# Side-chain replacements in a nanobody against an aphid MADF domain-containing protein

The target was a MADF domain-containing protein from Aphidinae.

Target sequence: MASKLVFSPSEDEILIQEVQANSILYDLADANYKNIIMKDSIWTEISLKIGKSVDDTKKRWKNIRDSYSKNKRKPGTGSAATKKKWNFAPHLGFLDRVEYE

Starting nanobody (VHH), numbered sequentially along the chain: EVQLVESGGGLVQPGGSLRLSCAASGVDSDINIMGWFRQAPGKGREFVATHLRSLSIGRTNYADSVKGRFTISRDNAGNSVYLQMNSLRAEDTAVYYCLFIEFSGGGPGRLKYYWGQGTQVTVSS

The two are predicted to dock like this:
């Protein structure tokens, strides 16, 4: 399978660090959360640094965030031992301190 | 229509300094990105630095390869961007392109990219 949009581990790390630094992108309580132009400008800055399109960068973040939310919501019945198999979980704790989409 | 005029390139010895300038005209938005990419012979364009002008504060980002050596800044009006390049190395040799990104909403076609024609920087003994 050929995918031109696959993110490397280093690109994912940059993406996570940049989102963490910019609460406007994820925190519903951020005063500018609904400012679409400001959010797009920050997404564009991140995409330039990574070398990906704005749309691919946003899509990758959504995938990372959604996977984190699914892993956090799993009940502690039989599957709790696998909580650390997803490589990004240690880097996403900032999401636990805010209400996010 | 945004137009970009670049200046400040040239020949410099290793360890030397240059300051690039890029003046934008026709700017309509309060939120925009100005910055620099570079292209060495036989290579693709490489991110160097950006300055995001936003409602609250300006932001800067740098490629790891230039961090600590290059400084991006804007004039008070925000229509010109500068790149101060210190401690230049042979690998900094490239054509440097000014970038301007205009934001006009949240829909398709919301981003409009403008590139300068480039200015040559050559670092050689």
């Amino acid at each position: 399978m050929a995918s031109k949009l696959v993110f490397s581990p280093s690109e994912d790390e940059i993406l996570i660090q940049e989102v963490q630094a910019n609460s406007i992108l994820y925190d519903l309580a951020d005063a500018n959360y609904k400012n679409i132009i400001m959010k797009d400008s920050i997404w564009t800055e991140i995409s330039l640094k990574i070398g990906k399109s704005v749309d691919d960068t946003k899509k990758r973040w959504k995938n990372i965030r959604d996977s984190y939310s699914k892993n956090k919501r799993k009940p502690g019945t039989g599957s709790a031992a696998t909580k650390k198999k997803w490589n990004f979980a240690p880097h996403l704790g900032f999401l636990d301190r805010v209400e996010y989409e | 229509e945004v137009q970009l005029v670049e200046s400040g390139g040239g020949l410099v010895q290793p360890g030397g300094s240059l300051r690039l300038s890029c003046a934008a005209s026709g700017v309509d938005s309060d939120i925009n990105i100005m910055g620099w990419f570079r292209q060495a012979p036989g290579k693709g364009r490489e991110f160097v630095a950006t300055h995001l002008r936003s409602l609250s504060i300006g932001r800067t980002n740098y490629a790891d390869s230039v961090k600590g050596r290059f400084t991006i800044s804007r004039d008070n009006a925000g229509n010109s961007v500068y790149l101060q390049m210190n401690s230049l190395r042979a690998e900094d040799t490239a054509v440097y392109y000014c970038l301007f990104i205009e934001f006009s909403g949240g829909g398709p076609g919301r981003l409009k990219y403008y590139w300068g024609q480039g200015t040559q920087v050559t670092v050689s003994s």

All structures and effects on binding described here were predicted by computation, and none was measured.

## 1. Variant S54D/L55Q

In the nanobody's CDR2, Ser54 grazed target Met38, while Leu55 had no consistent partner. Replacing both was predicted to be severely damaging, and the starting design remained the baseline. The variant could not be placed reliably on the target. Added polarity near a hydrophobic methionine may have been costly, but the two effects could not be separated.

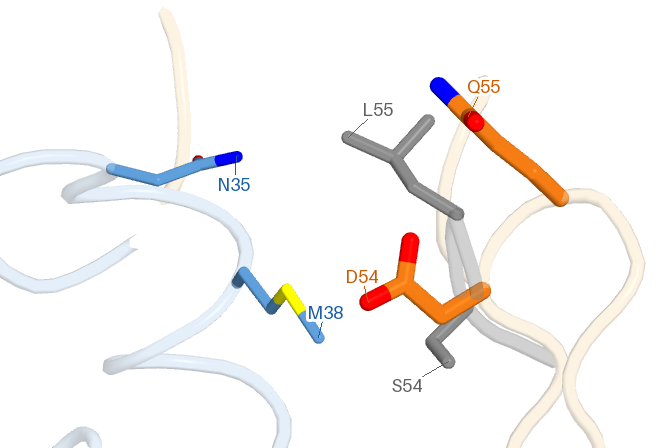
S54D/L55Q overlaid on the earlier pose near target Asn35 and Met38, with old side chains gray, new ones orange and target residues blue. Only one of the repeated predictions is pictured each time, with dashes for its possible hydrogen bonds; the description keeps to bonds found in a majority of the models.

## 2. Variant L111F

Leu111 in CDR3 rested against target Val54. The calculation strongly disfavored phenylalanine here and yielded no dependable binding geometry. Although both residues are hydrophobic, the larger, rigid ring may not have fitted where leucine did.

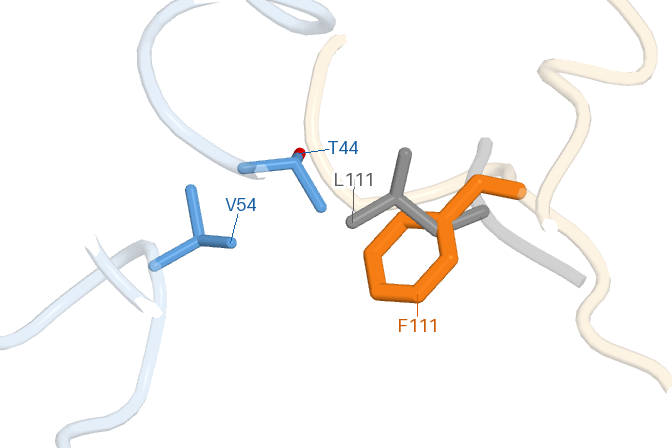
L111F overlaid on the earlier pose, with target Thr44 and Val54.

## 3. Variant S54V

Nanobody Ser54, at the edge of target Met38, was changed to valine alone. This was predicted to be tolerated, and the baseline was unchanged. Valine only brushed target Ser41. Elsewhere, nanobody Arg59 gained packing against target Glu45, while Ile101 of CDR3 lost target Thr44. Position 54 was probably too peripheral for a small hydrophobic group to matter.

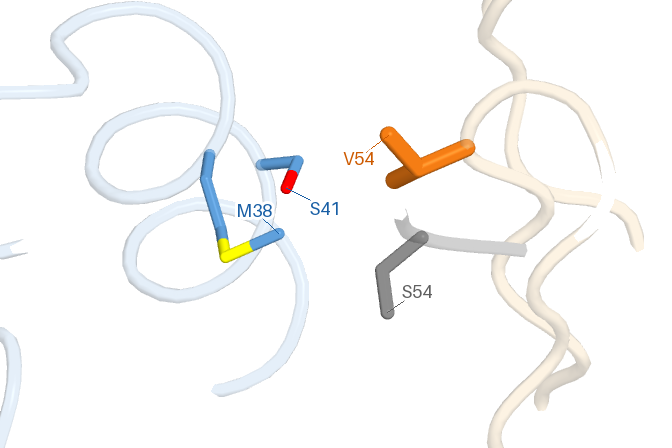
S54V with target Met38 and Ser41.

## 4. Variant L55I/L111N

This variant replaced CDR2 Leu55, which lacked a stable contact, and CDR3 Leu111, which packed against target Val54. The pair was disfavored by the calculation, and its placement was uncertain. Asparagine is a poor partner for valine, so together with L111F the result suggested that position 111 suited a medium-sized aliphatic residue. An effect of L55I could not be excluded.

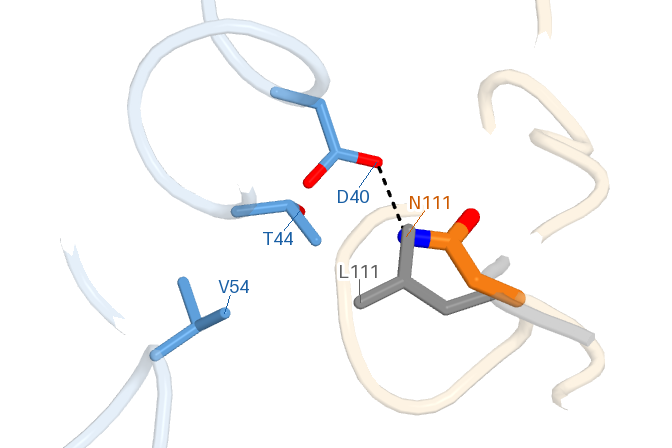
L111N with target Asp40, Thr44 and Val54.

## 5. Variant Y113K

Tyr113 in CDR3 made only marginal contact with target Thr44 and Val54. Lysine was predicted to be advantageous, and Y113K became the baseline.

The lysine itself merely skimmed target Leu48. However, nanobody Thr50 now packed against and hydrogen-bonded to target Glu45, and framework Asn61 hydrogen-bonded to target Glu18. Nanobody Leu52 and Ile101 lost their packing on target Glu45 and Thr44, respectively. The benefit therefore seemed indirect, perhaps because removing the ring let the nanobody settle differently.

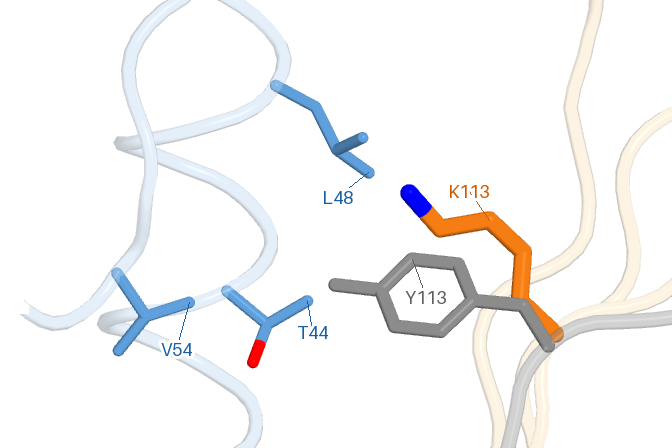
Y113K with target Thr44, Leu48 and Val54.

## 6. Variant I31R

Ile31 in CDR1 formed a hydrophobic contact with target Ile37. Arginine was predicted to be highly damaging and was not retained. No credible arrangement of the complex emerged, plausibly because a long, charged side chain substitutes poorly for one isoleucine packed against another.

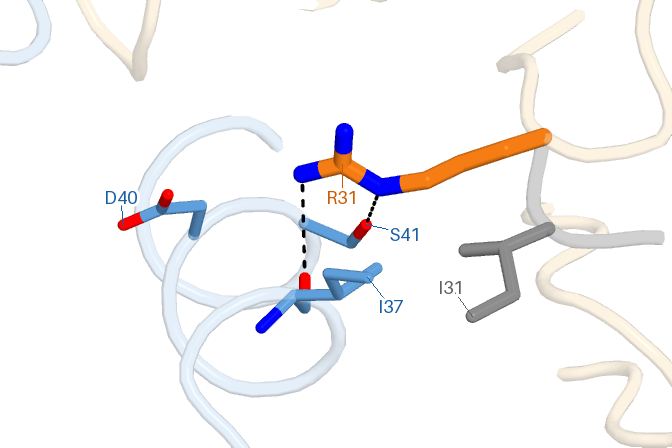
I31R with target Ile37, Asp40 and Ser41.

## 7. Variant F103L

The ring of CDR3 Phe103 lay across Ser41 and Thr44 on a target helix. Leucine was strongly disfavored by the calculation. It reached only Ser41, and nanobody Ile33, Thr50 and Leu52 lost their packing on target Leu48, Glu45 and Ile42, respectively. Hydrophobicity alone appeared insufficient, and the broad ring may also have steadied the surrounding interface.

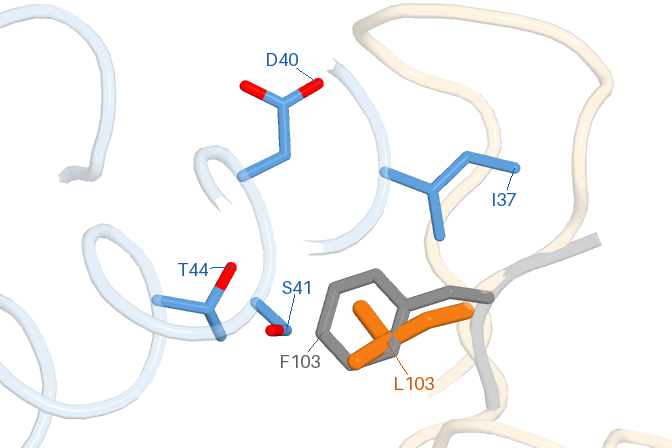
F103L with target Ile37, Asp40, Ser41 and Thr44.

## 8. Variant S104V

Ser104 in CDR3 lightly touched target Ile37. Valine was predicted to be tolerated without improving on the baseline, and was not kept. It formed no persistent contact, suggesting that a hydrophobic side chain had little to pack against here.

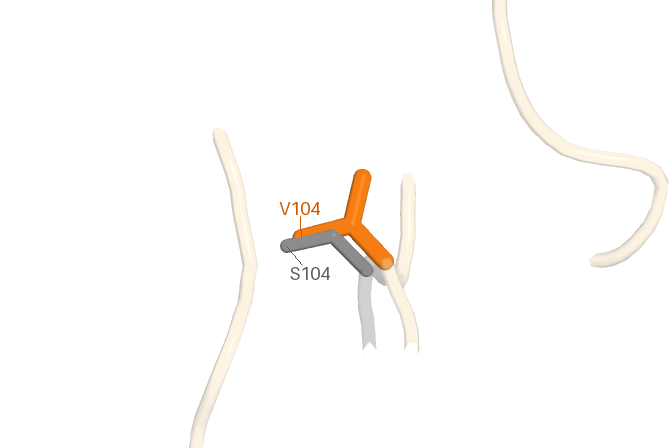
S104V, with no target residue close enough to be drawn.

## 9. Variant S54W

In the baseline, CDR2 Ser54 bordered target Met38 and Ser41. The calculation was essentially indifferent to tryptophan, so serine stayed. The indole packed against target Asn35, Ile37 and Met38, while nanobody Ile33 lost target Leu48. As with valine, the position seemed accommodating, and the added contact may have been offset by the loss elsewhere.

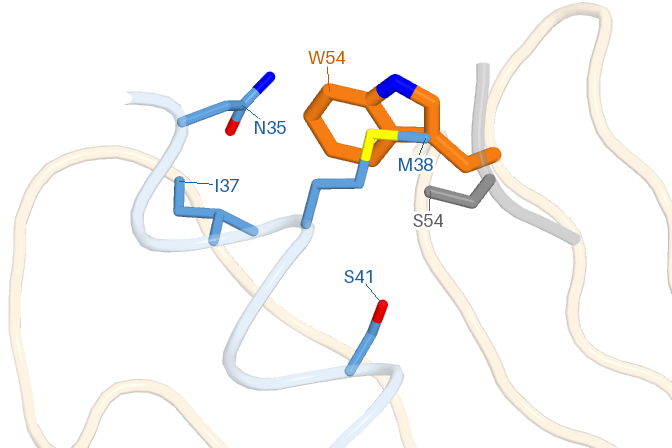
S54W with target Asn35, Ile37, Met38 and Ser41.

## 10. Variant G109V

Gly109 in CDR3 hydrogen-bonded through its backbone to target Asp40. Valine was favored by the calculation and joined Y113K in the baseline.

In place of that bond, the new side chain packed against target Ile36, Ile37 and Asp40. Nanobody Ser54 also gained a hydrogen bond to target Ser41, although Ile101 of CDR3 lost target Leu48. Valine probably helped by covering the two isoleucines, which glycine has no side chain to do, and it may also have stiffened the loop.

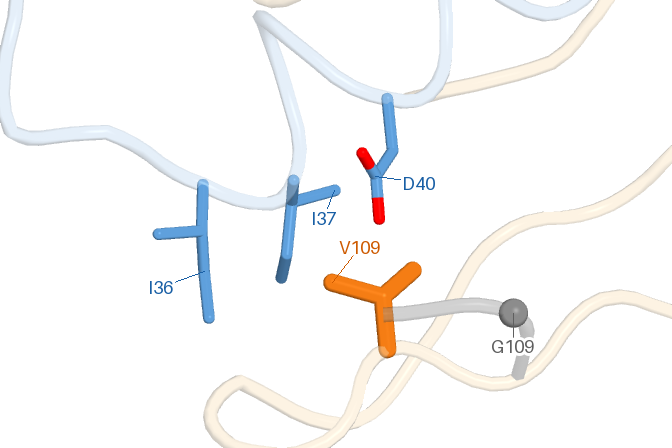
G109V with target Ile36, Ile37 and Asp40, the old binder overlaid on the new pose.

## 11. Variant I31R

The arginine replacement was repeated on the updated baseline, where CDR1 Ile31 still packed against target Ile37. Again it was predicted to be severely damaging, and the complex could not be modelled with confidence. The nearby Val109 of CDR3 apparently could not compensate for a charge beside this hydrophobic patch.

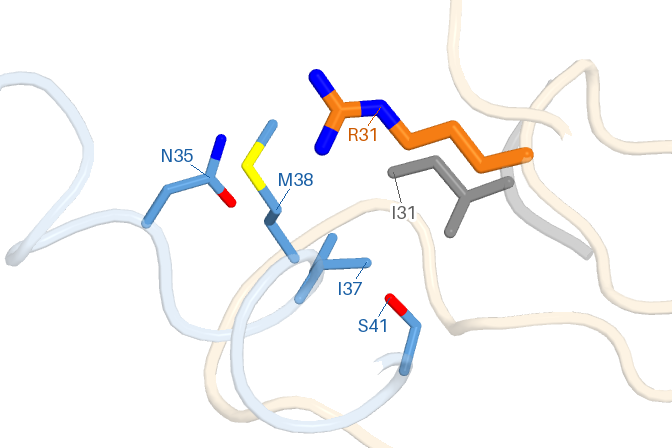
I31R overlaid on the earlier pose, with target Asn35, Ile37, Met38 and Ser41.

## 12. Variant T50N

Thr50 in CDR2 both hydrogen-bonded to target Glu45 and packed against it. The calculation weighed heavily against asparagine, and no reliable pose was found. Asparagine can also donate hydrogen bonds, but its donor lies farther from the backbone and it lacks threonine's methyl group. The geometry of the contact thus seemed to matter as well as its polarity.

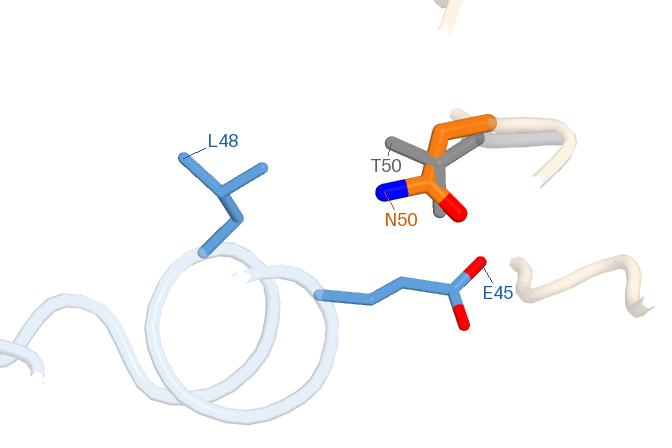
T50N overlaid on the earlier pose, with target Glu45 and Leu48.

## 13. Variant G58E/K112D

Neither Gly58 in CDR2 nor Lys112 in CDR3 was in regular contact with the target. Making both acidic was predicted to be advantageous, and the pair was carried into the baseline.

The new residues did not engage the target either, although nanobody Arg59 gained packing against target Asn22. The contacts did not readily explain the improvement. Loop conformation or overall charge may have contributed, and neither replacement could be credited alone.

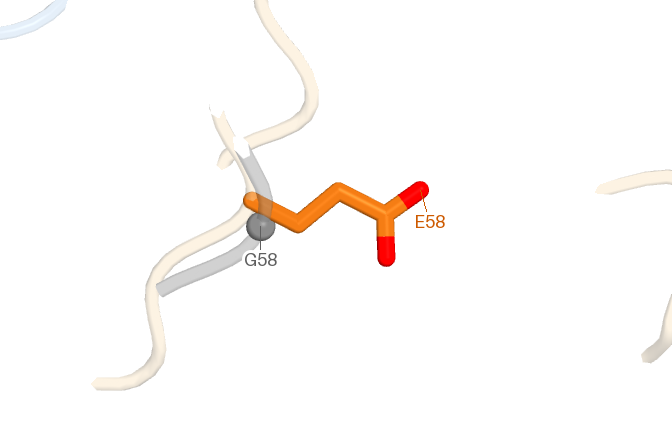
G58E, with no target residue close enough to be drawn.

## 14. Variant F103T

By this stage, CDR3 Phe103 spanned target Ile37, Ser41 and Thr44. Threonine was predicted to be very damaging. It retained only Ile37, and nanobody Ser54, Leu55 and Arg59 lost, respectively, a hydrogen bond to target Ser41 and packing on target Met38 and Asn22. Framework Asn61 gained packing on target Glu45. Like leucine, threonine was presumably too small to cover this stretch of helix.

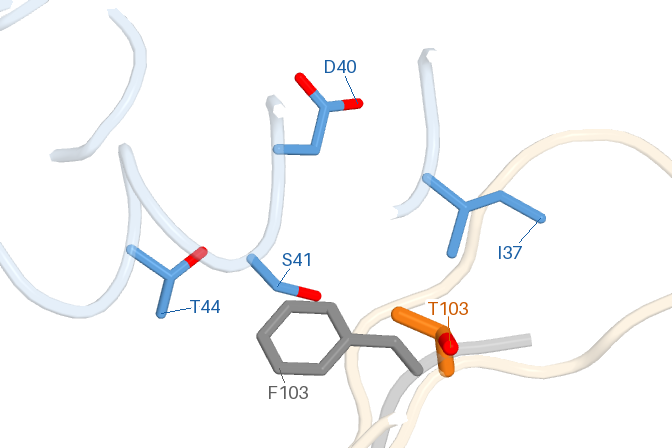
F103T with target Ile37, Asp40, Ser41 and Thr44.

## 15. Variant R59F

Arg59 in CDR2 formed salt bridges with target Glu18 and Glu45, and both hydrogen-bonded to and packed against target Asn22. Phenylalanine was sharply disfavored by the calculation. The ring only packed on Glu45, and nanobody Thr50, Leu52 and Ser54 also lost interactions. An uncharged ring without hydrogen-bond donors probably could not satisfy this acidic site.

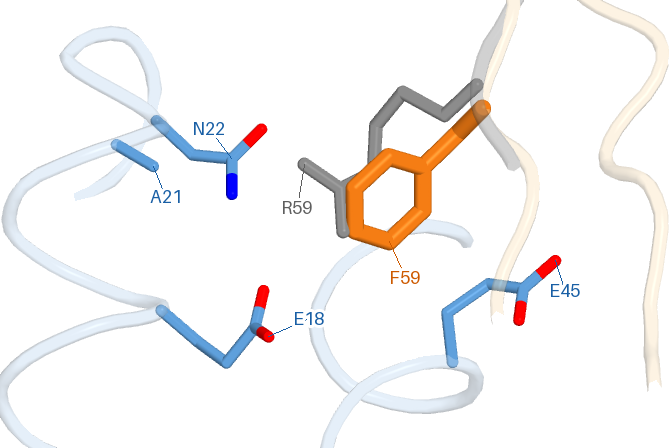
R59F with target Glu18, Ala21, Asn22 and Glu45.

## 16. Variant L52K/S56N

Within CDR2, Leu52 packed against target Ser41 and Ile42, while Ser56 lay at the fringe of target Asn32 and Met38. The double replacement was predicted to be strongly damaging and was not adopted.

Lys52 formed a salt bridge with target Glu45 and a hydrogen bond to Ser41, but no longer packed on Ile42, and Asn56 had no lasting contact. Nanobody Asn61 gained a hydrogen bond to target Glu45, whereas Thr50 lost that glutamate and Ser54 lost its bond to target Ser41. Lysine may have displaced better interactions than it supplied, although its effect was not isolated from S56N.

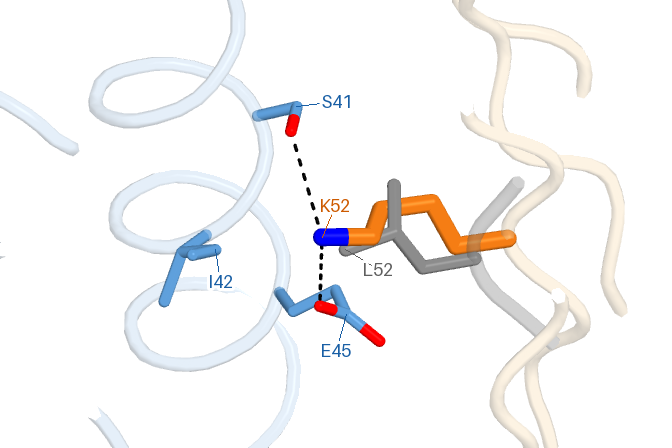
L52K with target Ser41, Ile42 and Glu45.

## The final design and the target's preferences

The best design, G58E/G109V/K112D/Y113K, was predicted to bind far better than the starting nanobody, with moderate confidence in its modelled interface.

Final sequence: EVQLVESGGGLVQPGGSLRLSCAASGVDSDINIMGWFRQAPGKGREFVATHLRSLSIERTNYADSVKGRFTISRDNAGNSVYLQMNSLRAEDTAVYYCLFIEFSGGGPVRLDKYWGQGTQVTVSS

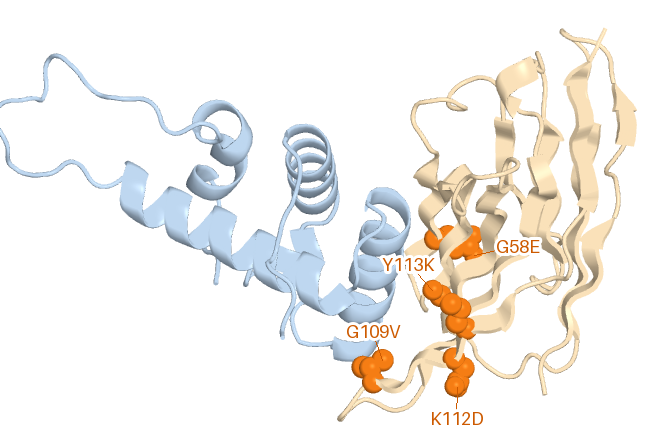
The final complex, with the target pale blue, the binder pale orange and side chains that differ from the start as orange spheres.

The predictions favored hydrophobic cover along the target helix running from Ile36 to Lys49. At one end, target Ile36 and Ile37 suited aliphatic partners, supplied by nanobody Val109 and Ile31, while the large ring of Phe103 in CDR3 extended across target Ile37, Ser41 and Thr44. Nanobody Leu52 covered target Ile42, and Leu55 and Ile57 of CDR2 met target Met38. At the other end, nanobody Ile33, Phe37, Phe47, Leu99 and Ile101 surrounded target Leu48, although these positions were not varied.

Around target Glu18, Asn22 and Glu45, the calculation favored well-placed donors and positive charge, namely nanobody Arg59 and Thr50, accompanied by the untested Asn61. It also preferred lysine to tyrosine at nanobody position 113, and the acidic pair at 58 and 112, apparently for indirect reasons. Positions 54 and 104 tolerated hydrophobic replacements without benefit.

The predictions argued against arginine at nanobody position 31, smaller side chains at 103, asparagine at 50, and phenylalanine at 59 or 111. They also disfavored the pairs S54D/L55Q, L55I/L111N and L52K/S56N, each of which exchanged a leucine for a polar or charged residue.